Target sequence, ribosome maturation factor RimM (possibly a single domain): MIDPFRAARTPGGSSRRVALVIRIGQVTGAYGLEGAVKVMPLTDFEDRFNTGAALVLDGCERHVEWCRAGQPGLVVKLLGIDNRTVAELFRGRYMEVPEAAGRPLGDGRFYHHQVVGLPVQTGSGQHLGTIAEVLERPANDVWVSREGAVEHLIPATRDAVLEVDLEARRVVVADWLVETEDA

Starting minibinder, 66 residues: MTITELRKLAVLYLAKLNDKKNGKKSGRKSDGEYPVTDMPGLKEDYRKVMKKLIRINRKYEKLKNQ

Predicted structure:
Amino acid sequence: MIDPFRAARTPGGSSRRVALVIRIGQVTGAYGLEGAVKVMPLTDFEDRFNTGAALVLDGCERHVEWCRAGQPGLVVKLLGIDNRTVAELFRGRYMEVPEAAGRPLGDGRFYHHQVVGLPVQTGSGQHLGTIAEVLERPANDVWVSREGAVEHLIPATRDAVLEVDLEARRVVVADWLVETEDA
Amino acid sequence: MTITELRKLAVLYLAKLNDKKNGKKSGRKSDGEYPVTDMPGLKEDYRKVMKKLIRINRKYEKLKNQ
């Protein structure tokens, strides 16, 4: 959630907050007669369209009934959109999720502003510093924990990053990242 | 090199290898998320790389002290 006290366009804070959204796809037309739509995906994360996923289309929350590969893109059936005439109304519209839907659902996905600044400790309690930056990479990112001149690089993988608790502001990483070799 | 420096090298080296093996195009910008990725076997790969780096560093330190 974006801090409403930082809305420079409407100082004073009595205005409605503007919801920030992430566009995850664009409807390119209807598919078939039963209300499915063709979608050009705008995200690399295919699970955004898994069965049961929530998204916003045309200002309304919708739920994915099923999704499959199209040629090209995707074919998405939404619960409650059940005929081609209705599906065609969405041509050109964007499928969106709220920015605040940054995956507390156990997907282990975080926005930059959620991660940078979090203190880092190992499972045994060793303090490693604070996340200073994220090094983006195709297979897995690398988080940089810094304290003074000392840096610890942490692969952003499930066996290295054991916990990210945004409420407690804590990252817990695996002890094997800092183990010493037996002499 | 220090153990902390060797650890940084190990992490960066493995990230590069995994990019070649399993990397997606860097299209994550479209969603703006930083994932914690499922990468089985990374712990064991890290340990193997660390053993090699420590051995190489020990040899280098011996040669430098001659």

The site was a patch of RimM strands and loops beside a short C-terminal helix. The binder's first helix lay against target Arg137, Val142, Glu151 and Leu153. Its central strand and loop ran past Gly108 to His112 and over Trp143 and Ala156 to Arg158, and its second helix met Trp176 and Leu177. Residues numbered above 66 are the target's, and lower numbers are the binder's unless marked otherwise.

All structures and binding outcomes here were computed, not measured. Each variant was made from the running best, initially the starting design, and its mutations were carried forward only where stated.

## Variant 1

With Ala15 to Asp and Val36 to Asp, the binder was predicted to bind far less tightly. No reliable pose emerged, so new contacts could not be read. Ala15, in the first helix, had only grazed Arg137 and Val142, whereas loop residue Val36 had nestled among Phe110, Trp143, Ala156 and Val161. Burying a carboxylate in that largely nonpolar pocket was the likelier cost, though the mutations were not separated.

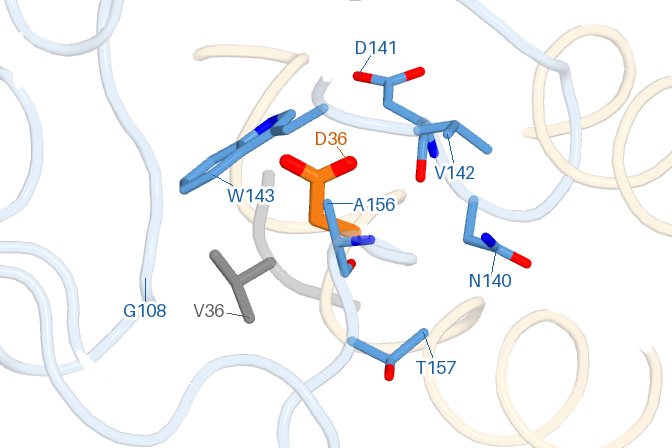
Val36 to Asp, overlaid on the earlier pose near Gly108, Trp143 and Ala156, with the old side chain gray, the new one orange and target residues blue. In every panel, a dashed line is a polar contact in that particular model; the discussion ignores those that don't recur across predictions.

## Variant 2

Carrying Ala15 to Thr and Arg28 to Asp, the binder was expected to attach about as firmly. The larger Thr15 rested against Arg137 and Val142, while Asp28, in the central loop, gave up the arginine's salt bridge to Asp141. Either both changes were minor or they offset each other.

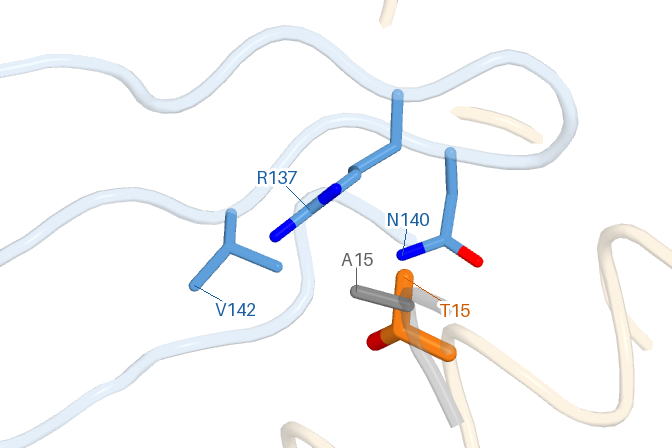
Ala15 to Thr, with target Arg137, Asn140 and Val142.

## Variant 3

Arg28 to His with Glu33 to His, compared with the running best, was predicted to preserve affinity. His28 lost the Asp141 salt bridge. On the strand, His33 exchanged a salt bridge to Arg109 for broader packing across Leu105 and Arg109 to Tyr111, plus a hydrogen bond to Tyr111. Packing may have substituted for charge pairing.

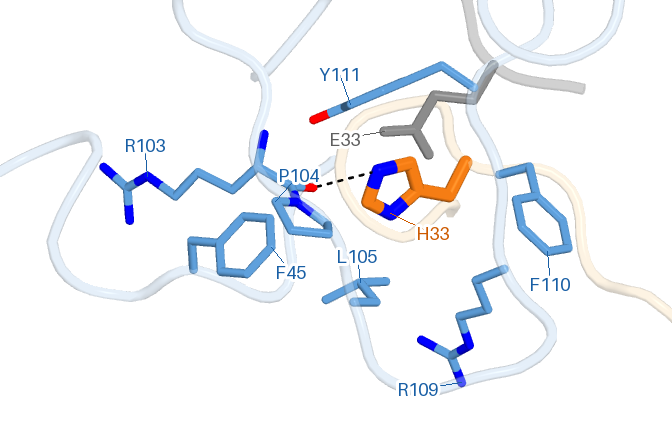
Glu33 to His, with target Leu105, Arg109, Phe110 and Tyr111.

## Variant 4

Taken together, Ser30 to Asn and Ile54 to Lys appeared neutral for modelled binding. Loop position 30 only brushed target Thr43 and Asp44 with either side chain. In the second helix, Lys54 traded packing against Glu181 for a salt bridge to Asp182 and a hydrogen bond to the Thr180 backbone. Lysine suited this acidic tail but brought no evident gain.

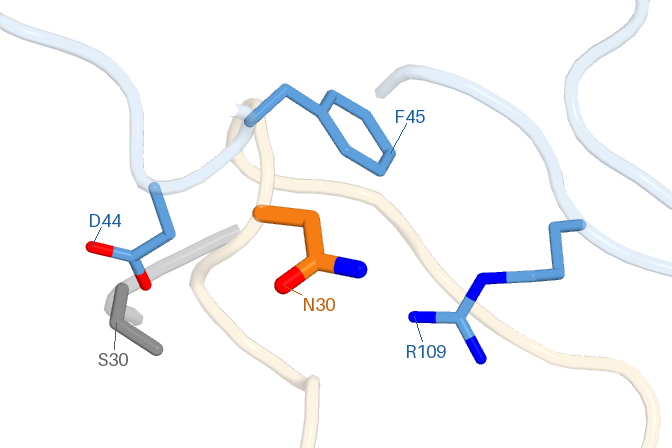
Ser30 to Asn, with the old binder overlaid on the new pose near target Asp44, Phe45 and Arg109.

## Variant 5

With Asn22 to Ile and Tyr34 to Phe, the modelled binder held on about as tightly. Ile22, in the first helix, firmed up a faint contact with Ala139. Lacking the hydroxyl, strand residue Phe34 lost the hydrogen bond to Glu136. It also lost backbone pairing with Phe110, but packed along Phe110, Tyr111 and His112, which may have compensated.

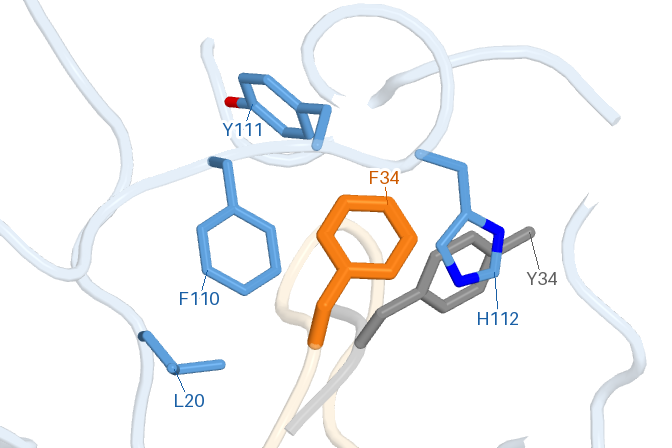
Tyr34 to Phe, with the old binder overlaid on the new pose near target Phe110, Tyr111 and His112.

## Variant 6

Carrying Asn18 to Ser and Asp31 to Gly, the binder was expected to attach with similar firmness. First-helix position 18 stayed at the fringe of Ala139 and Asn140. Loop residue Asp31 had touched target Thr43 and Phe45 and formed a salt bridge with target Arg48. Gly31 instead made a backbone hydrogen bond with target Arg23, suggesting an adaptable loop.

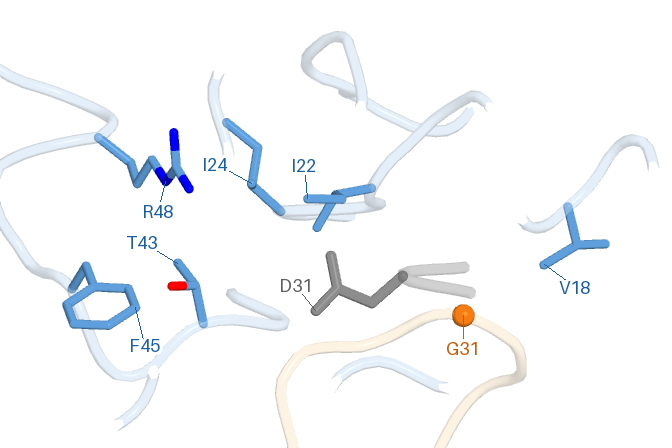
Asp31 to Gly, with target Thr43, Phe45 and Arg48.

## Variant 7

Asp19 to Glu with Tyr46 to Phe was predicted to leave affinity about level with the running best. In the first helix, the longer Glu19 kept the Arg137 salt bridge but lost a hydrogen bond to the Ala139 backbone. In the second, Phe46 still lay against Trp176 and Leu177, without the hydrogen bond to the Leu177 backbone. The charge and the ring seemed to matter more than those bonds.

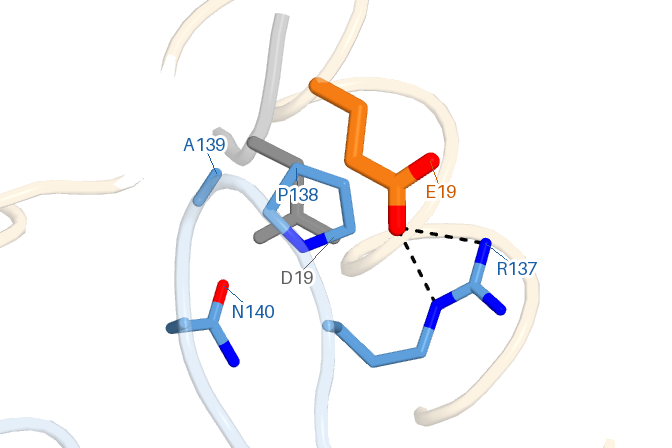
Asp19 to Glu, with target Arg137, Pro138 and Ala139.

## Variant 8

As a pair, Arg28 to His and Glu33 to Asn appeared neutral for computed binding. His28 made no lasting contact, and Asn33 lay against Leu105, Arg109 and Phe110. The salt bridges to Asp141 and Arg109 again seemed dispensable, perhaps because water competes well for exposed charges.

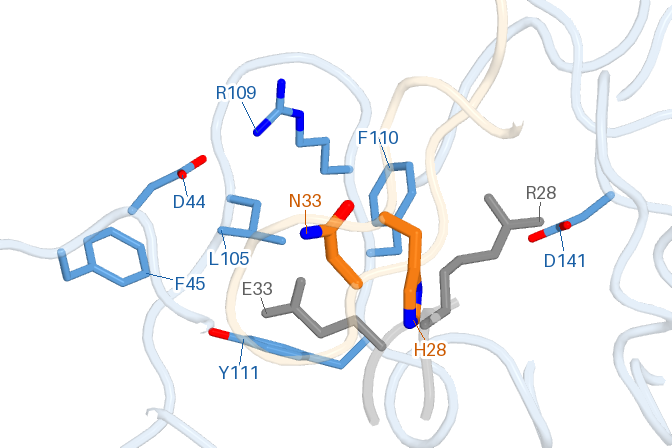
Glu33 to Asn and Arg28 to His, with target Leu105, Arg109, Phe110 and Asp141.

## Variant 9

With Asp19 to Met and Thr37 to Phe, the binder was predicted to bind less tightly. Met19 still touched Pro138 but lost the Arg137 salt bridge and the Ala139 hydrogen bond. Loop residue Phe37 kept its backbone bonds to Ala156 and Arg158 and added contacts with Asn140 and Asp141. The missing acid was a plausible cause, although a bulky ring beside those polar residues could also have contributed.

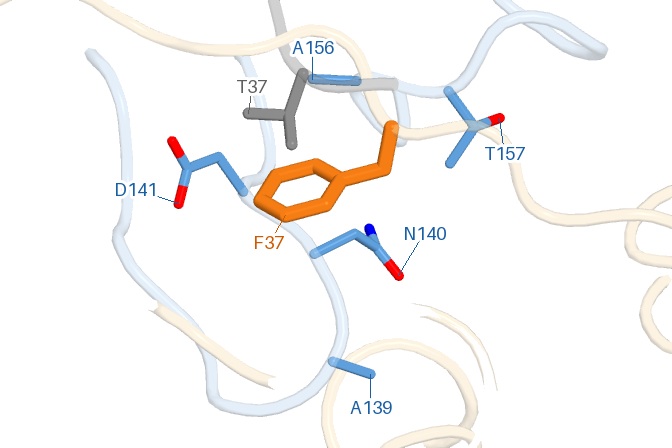
Thr37 to Phe, with target Asn140, Asp141 and Ala156.

## Variant 10

Carrying Val36 to Ile and Lys43 to Glu, the binder was expected to attach more firmly. Ile36 kept valine's pocket contacts and backbone bond to Gly108, and its extra carbon may have filled the space better. In the second helix, Glu43 stayed against Trp176 and gained a hydrogen bond from its backbone to Asp159. Neither mutation could be credited alone, and both were carried forward in the new running best.

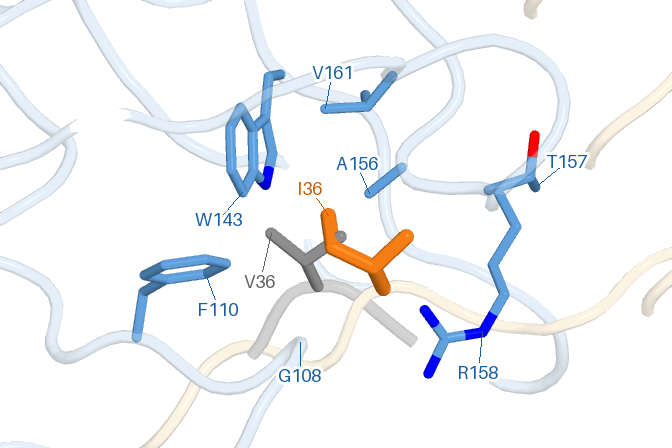
Val36 to Ile, with target Phe110, Trp143, Ala156 and Val161.

## Variant 11

Asp19 to Phe with Thr37 to Gln, compared with the running best, was predicted to reduce affinity. Phe19 made no stable contact, abandoning Arg137, Pro138 and Ala139. Gln37 retained the backbone bonds and touched Asn140. As in variant 9, the lost acid was suspect, but position 37 had changed too.

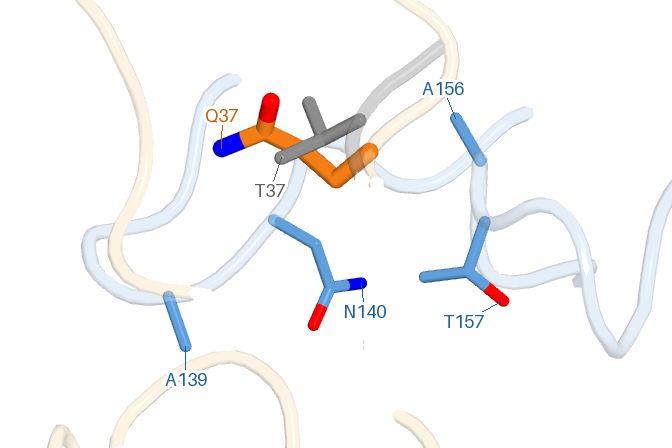
Thr37 to Gln, with target Ala139, Asn140 and Ala156.

## Variant 12

Taken together, Lys8 to Val and Asp19 to Ile strongly disfavored modelled binding. Val8 still touched Leu153 but lost the salt bridge to Glu151, and Ile19 reached only Ala139, leaving Arg137. The first helix had thus shed both its salt bridges, which might explain the large drop. Two beta-branched residues may also have suited the helix poorly.

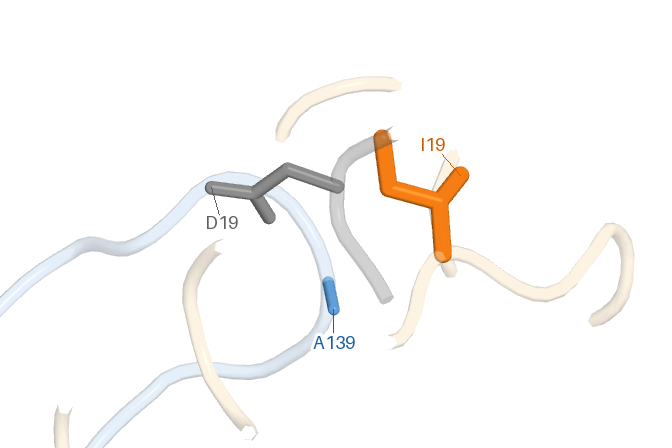
Asp19 to Ile, with the old binder overlaid on the new pose near target Ala139.

## Variant 13

With Thr4 to Asn and Ile36 to Glu, the modelled binder held on less tightly. Near the start of the first helix, Asn4 turned a glancing contact into a hydrogen bond to the Glu151 backbone. Glu36 lost the pocket packing and the Gly108 bond, only skimming Arg158. Together with variant 1, this suggested that the pocket did not accommodate an acid.

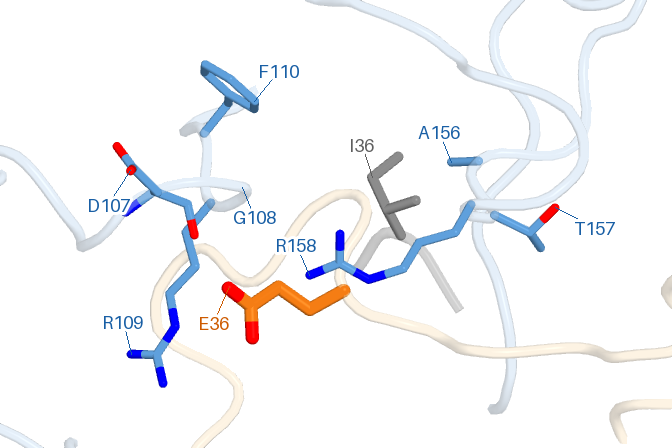
Ile36 to Glu, with target Gly108, Phe110 and Arg158.

## Variant 14

Carrying Ile36 to Tyr and Ile54 to Gly, the binder was expected to attach less firmly. Tyr36 kept most pocket contacts but lost Val161 and the Gly108 backbone bond, so the ring may have been too large. Gly54 lost contact with Glu181 and could have loosened the second helix, leaving the cause uncertain.

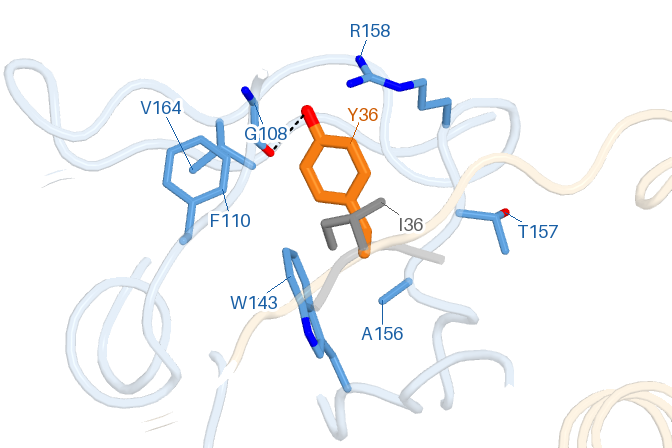
Ile36 to Tyr, with target Gly108, Phe110 and Trp143.

## Variant 15

Arg28 to His with Arg58 to Lys was predicted to preserve affinity. In the running best, Arg28 had only grazed target Asp44, and Arg58, late in the second helix, had grazed Ala183. Neither replacement held a contact, but there had been little to lose.

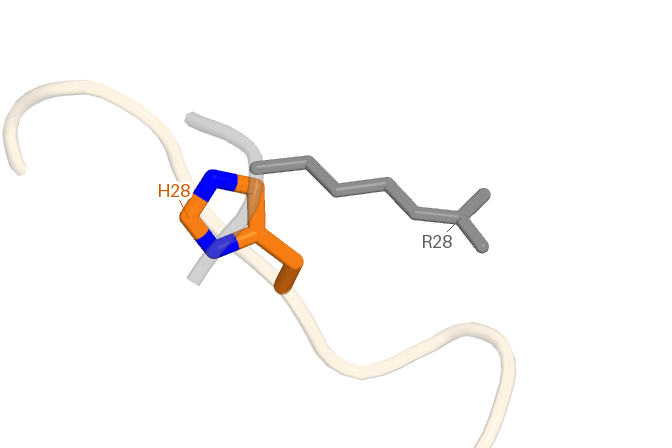
Arg28 to His, with the old binder overlaid on the new pose and no target residue near enough to draw.

## Variant 16

In combination, Asp31 to Asn and Glu33 to Val appeared to favor computed binding. Both acids had formed salt bridges with target Arg48, and Glu33 also with Arg109. Asn31 made no lasting contact, while Val33 packed against Leu105, Arg109 and Tyr111, and Ser30 gained a hydrogen bond to Glu136. Valine's preference for strands and its nonpolar surface may have outweighed the lost charge pairs, though it was not tested alone. Both mutations joined the running best.

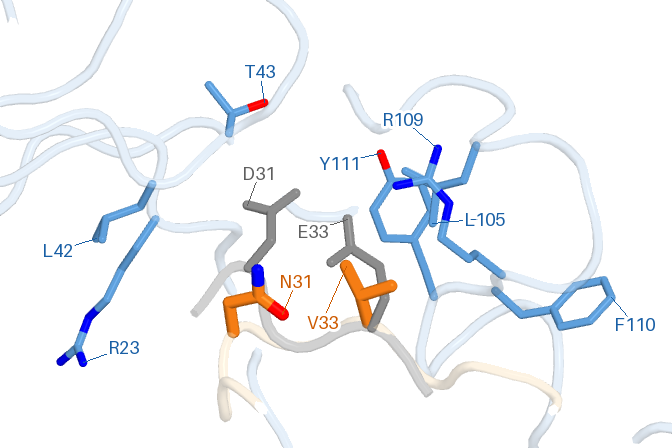
Glu33 to Val and Asp31 to Asn, with target Leu105, Arg109 and Tyr111.

## Variant 17

With Val33 to Glu and Tyr34 to Thr, the binder was predicted to bind about as tightly. Glu33 regained the Arg109 salt bridge and still lay against Leu105 and Tyr111. Thr34 left Glu136 but kept the Phe110 backbone pairing and formed hydrogen bonds to Asp141 and Trp143. These may have offset any cost of losing the valine and the ring.

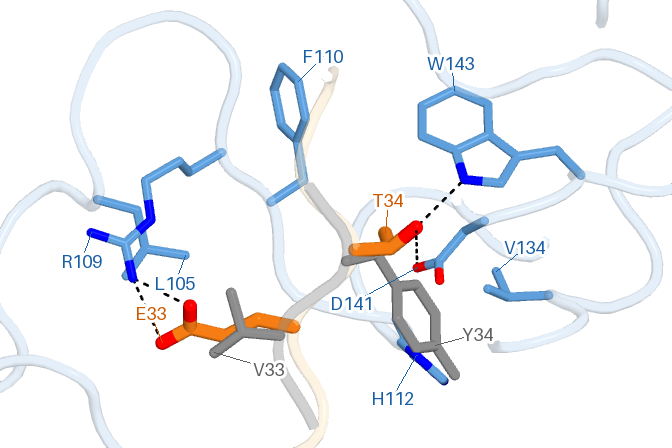
Tyr34 to Thr and Val33 to Glu, with target Arg109, Phe110, Asp141 and Trp143.

## Variant 18

Carrying Thr4 to Gln and Val33 to Glu, the binder was expected to attach less firmly. Gln4 gained hydrogen bonds to His152 and the Glu151 backbone. Glu33 paired with target Arg48 and kept Tyr111 but, unlike in variant 17, left Leu105 and Arg109. That lost packing may have been the cost, although an effect of Gln4 could not be excluded.

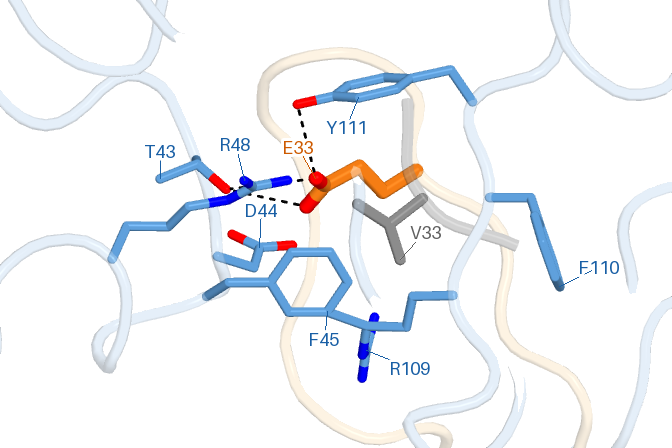
Val33 to Glu, with target Arg48, Arg109 and Tyr111.

## What the predictions favored

The best design overall was variant 16, which had a confidently modelled interface and carried Asp31 to Asn, Glu33 to Val, Val36 to Ile and Lys43 to Glu.

Final sequence: MTITELRKLAVLYLAKLNDKKNGKKSGRKSNGVYPITDMPGLEEDYRKVMKKLIRINRKYEKLKNQ

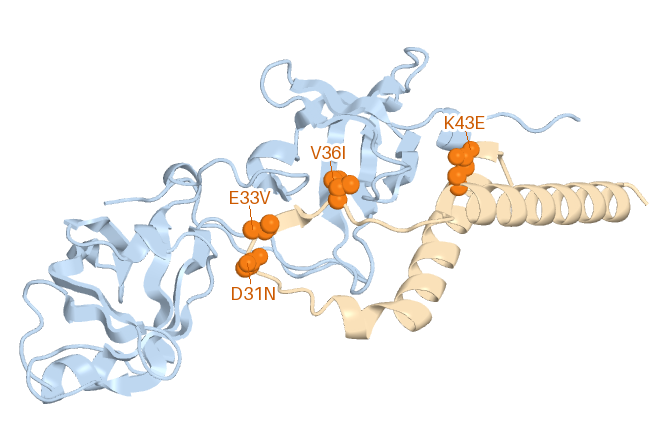
The final complex, with the target pale blue, the binder pale orange and side chains that differ from the start as orange spheres.

The predictions favored a medium-sized, branched hydrophobic residue at binder position 36, in the pocket formed by Phe110, Trp143, Ala156 and Val161, flanked by backbone hydrogen bonds from positions 34 and 37. They also favored an acid at 19 facing Arg137, and valine at 33 across Leu105, Arg109 and Tyr111, although polar residues were tolerated there in some pairings.

The best design retained Lys8 against Glu151 and had Glu43 beside Trp176, where position 46 accepted either Tyr or Phe. Val11, Leu12 and Leu42 supplied further nonpolar packing but were never varied. Positions 28, 30 and 31 appeared permissive, and extra hydrogen bonds from position 4 came with no predicted gain.

Since mutations always came in pairs, each assignment remained an inference. On that basis, the predictions favored avoiding acids or a large ring at 36, nonpolar residues at 19 and, above all, an aspartate at 36 or the loss of both first-helix salt bridges.